Designing a nanobody against Capnocytophaga immunity protein 8

The target is immunity protein 8 of a polymorphic toxin system from Capnocytophaga: MKELLFEEDKEYVAIVEASKCRTYIGFIEALNEAFFIHTGQEPHINDTMWYIFSSDVGHRKIKMLFMRSGALKKLPIYDEIIADLIQWKRYWESENAKNQLEWEFC

The starting nanobody, numbered sequentially rather than by an antibody scheme, is: QVQLQESGGGLVQAGGSLRLSCVASGRLDDDYPMVWFRQAPGKERKFVAAIGSVLIKYAESVKGRFTISRDNAKNTVHLQMNSLKPEDTAVYYCHSMNFLRGEFYWGKGTQVTVSS

Backbone model:
């Protein structure tokens, strides 16, 4: 697992609590926590993801570290999360040559 | 399958106002984020404002001056731009995003020019 380091082009490392990813709402909540998104309302994935990709924060390289993910890998929702991540990577990287979305399950 | 069309751009003096509209042709549901971006000459496209299901967000540079709103009955999103500055000069694009379905649409853009 890479340590968080600042480079000329900043990489944003998001720590995602995989133990919360047992439902899709739990997955959205884990993403919101990892990116400091506070709505006070029921989470919605489209709001979460546009915030992540459209915010002013200026990082083009994003890495999601799914911590404590052993149980998650055994759940059917795991395949849904992987499919989402692949689709989101395609979108993000097609928008700018400097954009990068990566993930690790730890 | 969805086309987005921006309107309302033009030339305005600093301190003035413009109201942009983005009309969707085709099906969008109420949960689709609609996002305004802008692109100045020689620069990358930058986030301006977004309206989603539960979130409204503004770029720091426009906060307090711009207001985003949605009229779902007309499939339209508006950007009210007040207290315009020359730095707001750009082509403004609306963008529809659905990350669950992988559906992403861009409008063709509308020019906003703010003279000093």

Every structure and every effect on binding described here comes from computation, not experiment.

If the K57V variant were made, would it lose grip on the target? Yes, its grip is predicted to loosen. In the binder's CDR2, K57 lies against the target's W50 and Y51. Valine keeps only W50, and some packing elsewhere slips too. Lysine's long side chain probably covers these aromatic rings better. The starting design remains the parent.

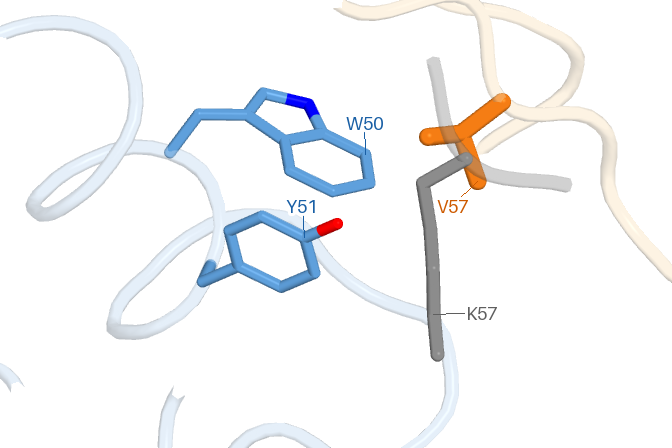
K57V beside target W50 and Y51, with the old side chain gray, the new one orange and target residues blue. In every panel, a dashed line is a polar contact in that particular model; the text follows the consensus of the predictions, so the two can differ.

If we make P33V+S53F, do we lose affinity? No, we are predicted to gain it. In CDR1, valine keeps proline's contacts with target N46 and W50. In CDR2, phenylalanine, like serine, touches target H44 and hydrogen-bonds through its backbone to target D47. Binder D31 also gains a backbone hydrogen bond to target N46. A less constrained loop or a broader ring contact could help, but neither mutation is tested alone. This candidate becomes the parent.

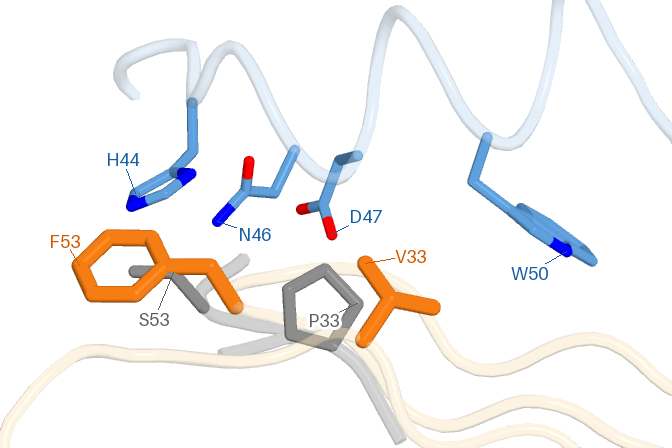
P33V+S53F with target H44, N46, D47 and W50.

Can I order I56Y+R101T without worrying about losing binding? Yes, binding is expected to hold about steady. Position 56 in CDR2 makes no lasting target contact with either side chain, and position 101 in CDR3 only grazes target Q87 before and after. Both probably contribute little to the interface. The parent is unchanged.

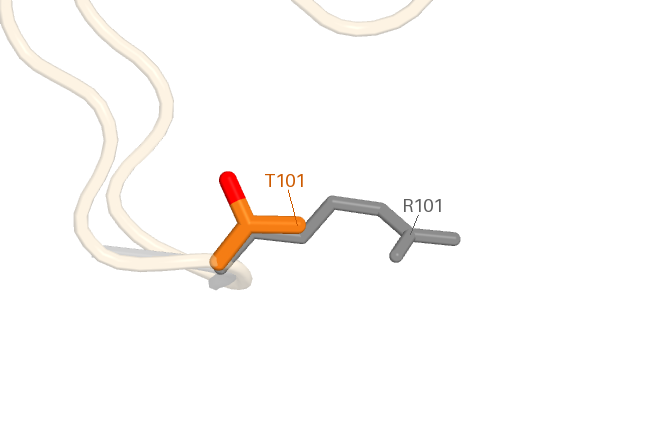
R101T, with no target residue near enough to draw.

Would a V33E variant lose its grip? Yes, the modelled grip loosens greatly. Glutamate still touches target N46 and W50, but it brings a negative charge close to target D47. Repulsion is a likely cause, along with the cost of shielding a charge from water. We keep valine.

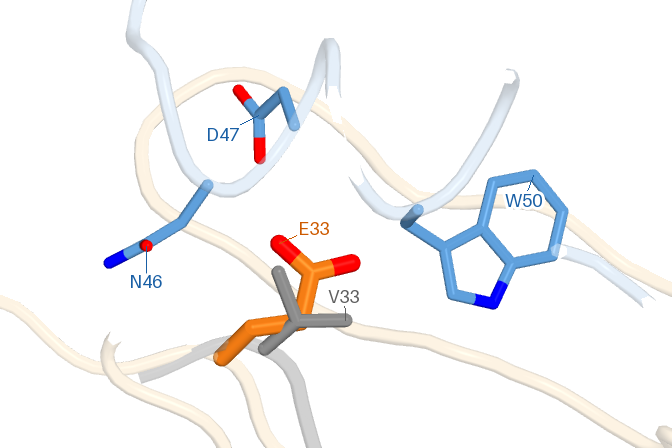
V33E with target N46, D47 and W50.

Does K57P cost us affinity? Yes, predicted affinity falls. In this parent, K57 forms a salt bridge with target D56 as well as touching target W50 and Y51. Proline retains only W50. Like valine before it, it seems too short to reach across this patch, so lysine stays.

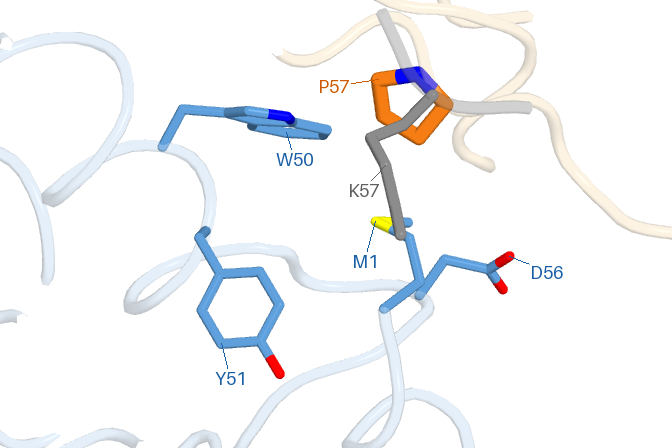
K57P with target W50, Y51 and D56.

Can I order R101V+F104R and count on keeping binding? No, binding is expected to drop sharply. Position 101 still just brushes target Q87. Further along CDR3, arginine keeps phenylalanine's contact with target Y91 and adds a hydrogen bond to target S94 and a salt bridge to target E95. However, binder H95 loses its hydrogen bond to that tyrosine, and binder E44 its salt bridge to target R60. The new bonds may not repay the disruption, though neither mutation can be blamed alone. Both are dropped.

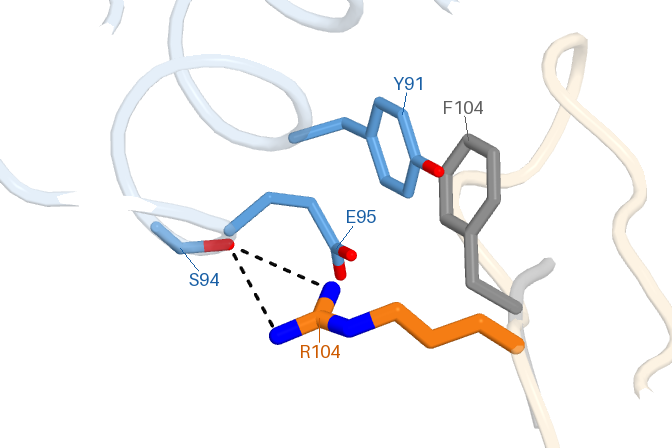
F104R with target Y91, S94 and E95.

If F99D+F104L were made, would the nanobody lose grip? Yes, its predicted grip is far weaker. In the parent's CDR3, F99 nestles among the target's N46, M49, W50, F53, W88 and Y91, while binder F104 also leans on that tyrosine. The candidate cannot be placed reliably on the target, so its contacts are unknown. Putting a charge in a largely hydrophobic pocket is a plausible cause, but F104L may contribute. The parent stands.

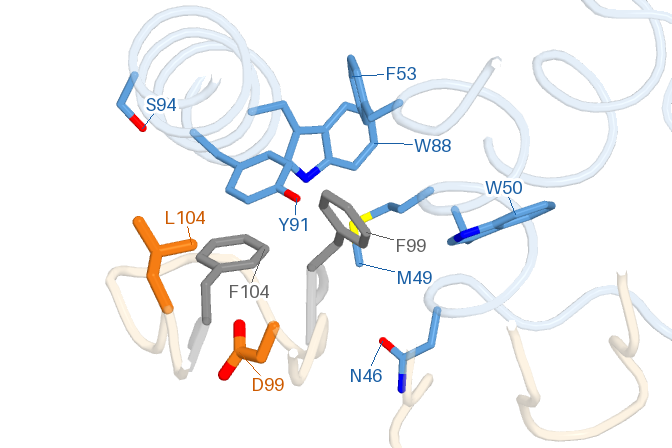
F99D+F104L with target residues including M49, W50, F53, W88 and Y91.

If we make V54Y, do we lose affinity? No, computed affinity rises. Valine at this CDR2 position touches target T39 and Q41. Tyrosine instead spreads across target Q41, E42 and H44, keeping the backbone hydrogen bond to target D47. A broad ring with a polar tip seems to suit this polar patch, even though binder F99 gives up some contacts. V54Y joins the parent.

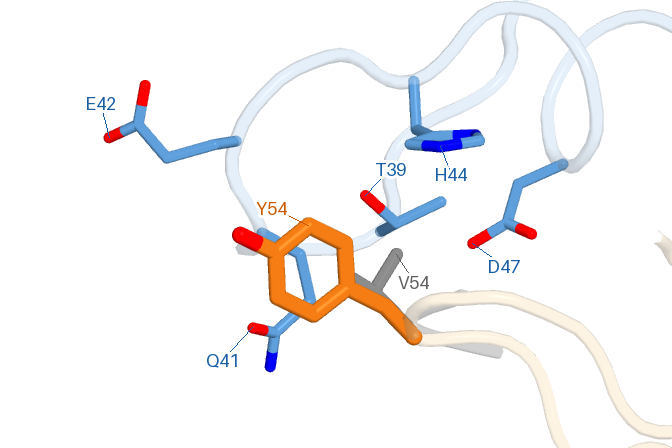
V54Y with target T39, Q41, E42, H44 and D47.

Can I order D31Q+F104V without risking binding? No, binding is predicted to drop. Glutamine in CDR1 keeps the backbone hydrogen bond to target N46 and adds a hydrogen bond to target H44, while valine still touches target Y91. These contacts do not explain the decline. Valine may cover the tyrosine less fully than phenylalanine does, but the mutations are not separated. Neither is kept.

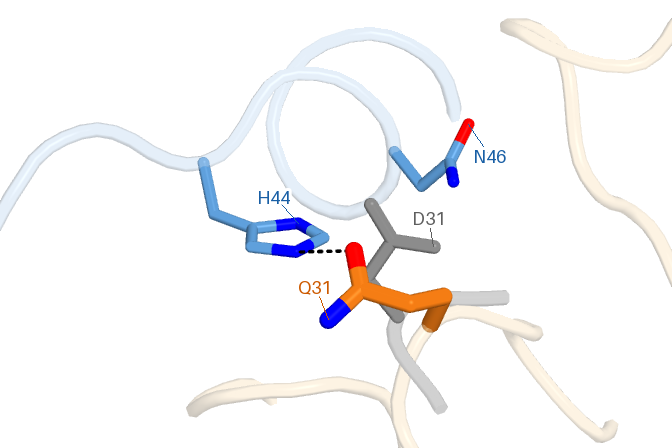
D31Q with target H44 and N46.

Would the V33H variant lose grip on the target? Yes, and by a wide margin in the prediction. Histidine keeps valine's contacts and adds hydrogen bonds to target D47 and the backbone of target N46. Meanwhile, binder L55 loses its backbone bond to that aspartate, and binder Y54 loses touch with target H44. The bulkier ring may crowd CDR2 out of place. Valine stays.

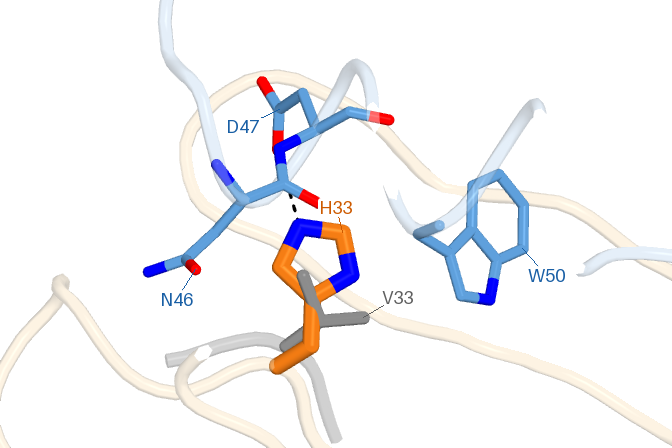
V33H with target N46, D47 and W50.

Do we give up affinity with G102H? No, modelled affinity improves. Glycine at this CDR3 position only skims target Q87. Histidine rests against target D84 and Q87 and hydrogen-bonds to the aspartate. It appears to fill unused space beside a polar stretch of helix, outweighing a lost backbone bond between binder L100 and target N46. This candidate is the new parent.

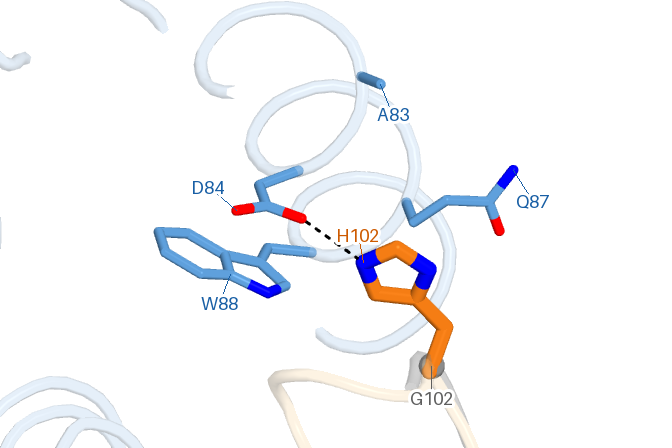
G102H with target A83, D84, Q87 and W88.

Can I order Y54I without worrying about binding? No, a large drop is expected. Isoleucine keeps the contact with target Q41 and the backbone bond to target D47, but loses target E42 and H44. A branched hydrocarbon probably cannot replace a flat ring across this polar surface. We keep tyrosine.

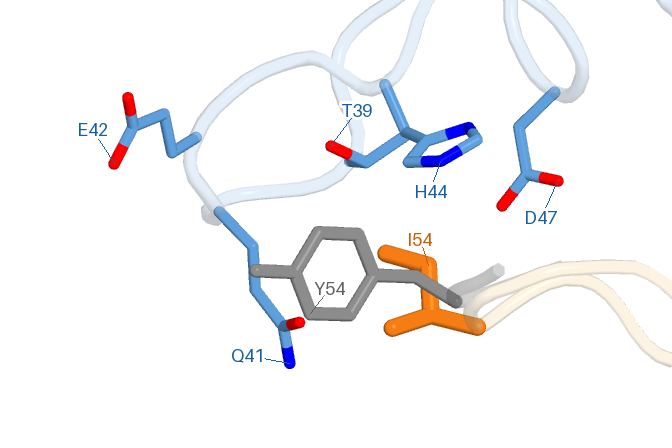
Y54I with target T39, Q41, E42, H44 and D47.

If L100N were made, would the grip loosen? No, the predicted grip stays about the same. Leucine in CDR3 touches target Y24, whereas asparagine touches target I45 and restores the backbone hydrogen bond to target N46. The trade appears roughly even, and the parent keeps leucine.

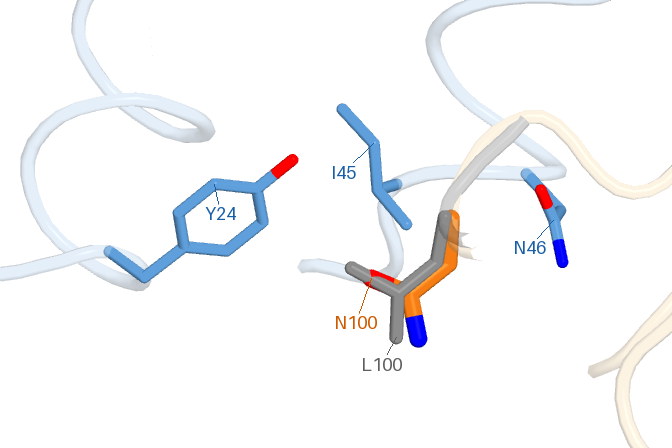
L100N with target Y24, I45 and N46.

If we make Y54V, do we lose affinity? Yes, computed affinity falls. Returning to valine preserves the contact with target Q41 and the backbone bond to target D47, but gives up target E42 and H44. This again suggests that tyrosine's reach matters, although the contacts do not explain why isoleucine fares worse than valine. Tyrosine remains.

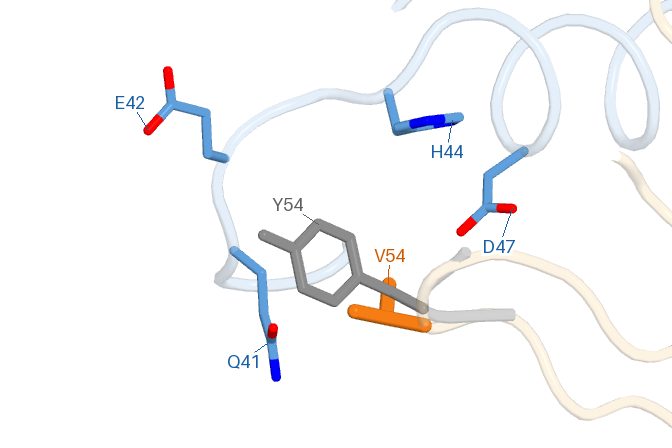
Y54V with target Q41, E42, H44 and D47.

Can I order V33G+L55M and expect to keep binding? No, predicted binding falls steeply. Glycine loses valine's contacts with target N46 and W50. In CDR2, methionine keeps leucine's contacts with target D47, W50 and Y51 and extends to target I37 and T39. Binder F47 also loses target W50, and binder Y54 loses target H44. A gap at position 33 could be responsible, but methionine's share is unknown. Neither mutation is carried forward.

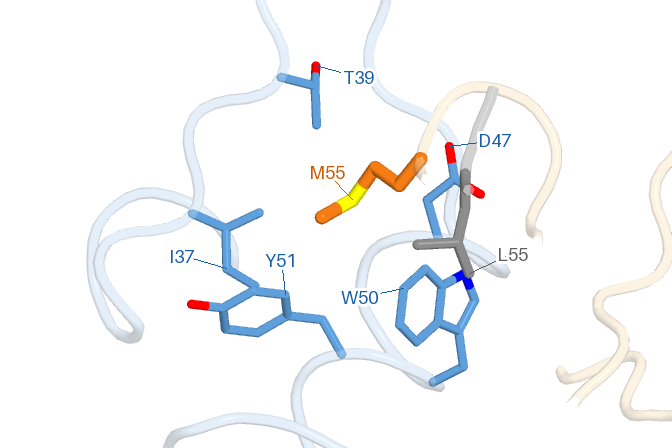
L55M with target I37, T39, D47, W50 and Y51.

Would a nanobody carrying F53H lose grip? No, its modelled grip is about the same. Histidine, like phenylalanine, lies against target H44 and keeps the backbone hydrogen bond to target D47. Either ring seems to serve, and the parent is unchanged.

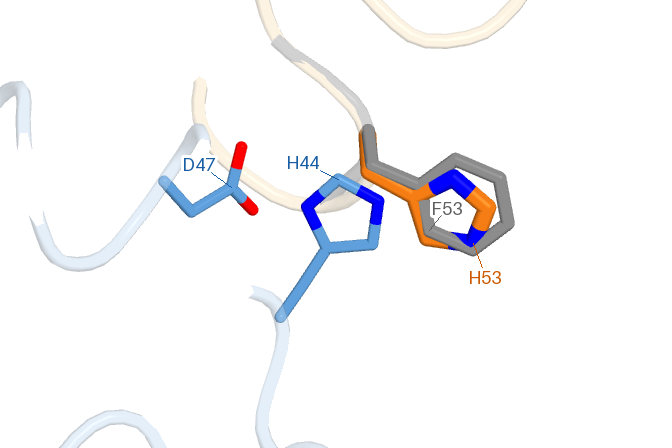
F53H with target H44 and D47.

The best design overall carries P33V+S53F+V54Y+G102H. It has a confidently modelled interface and is predicted to bind far better than the starting nanobody.

Its sequence is: QVQLQESGGGLVQAGGSLRLSCVASGRLDDDYVMVWFRQAPGKERKFVAAIGFYLIKYAESVKGRFTISRDNAKNTVHLQMNSLKPEDTAVYYCHSMNFLRHEFYWGKGTQVTVSS

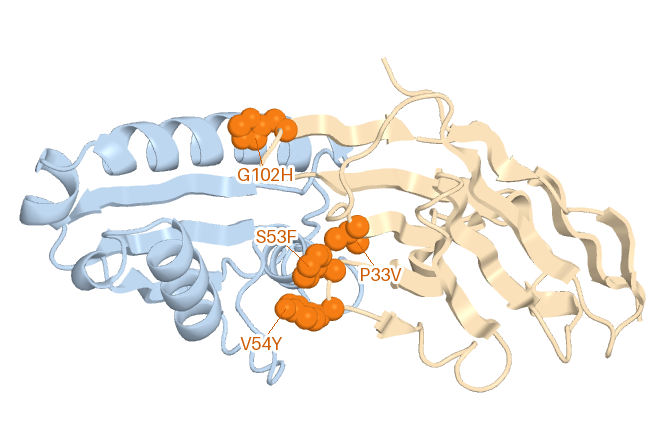
The final complex, with the target pale blue, the binder pale orange and the side chains that differ from the start as orange spheres.

The predictions favor a binder that covers the target's aromatic helical surface with hydrophobic side chains and meets the polar edges with rings. Binder F99 sits among the target's M49, F53, W88 and Y91, while binder V33, F47, A50, L55, K57 and M97 surround target W50. The backbone of binder residues 53 to 55 holds target D47, and binder H95 and W106 hydrogen-bond to target Y91 and E95, respectively.

On the binder, the favored choices are a small nonpolar valine at 33, a broad tyrosine at 54, a long lysine at 57 and a histidine at 102 that reaches target D84. Position 53 accepts phenylalanine or histidine, and 56, 100 and 101 appear to allow some change. Keeping phenylalanine at 99 and 104 looks prudent, although each is replaced only alongside another mutation. The predictions argue against negative charge, bulk or probably glycine at 33, branched aliphatic residues at 54, short side chains at 57, and new polar bonds that come at the expense of existing ones.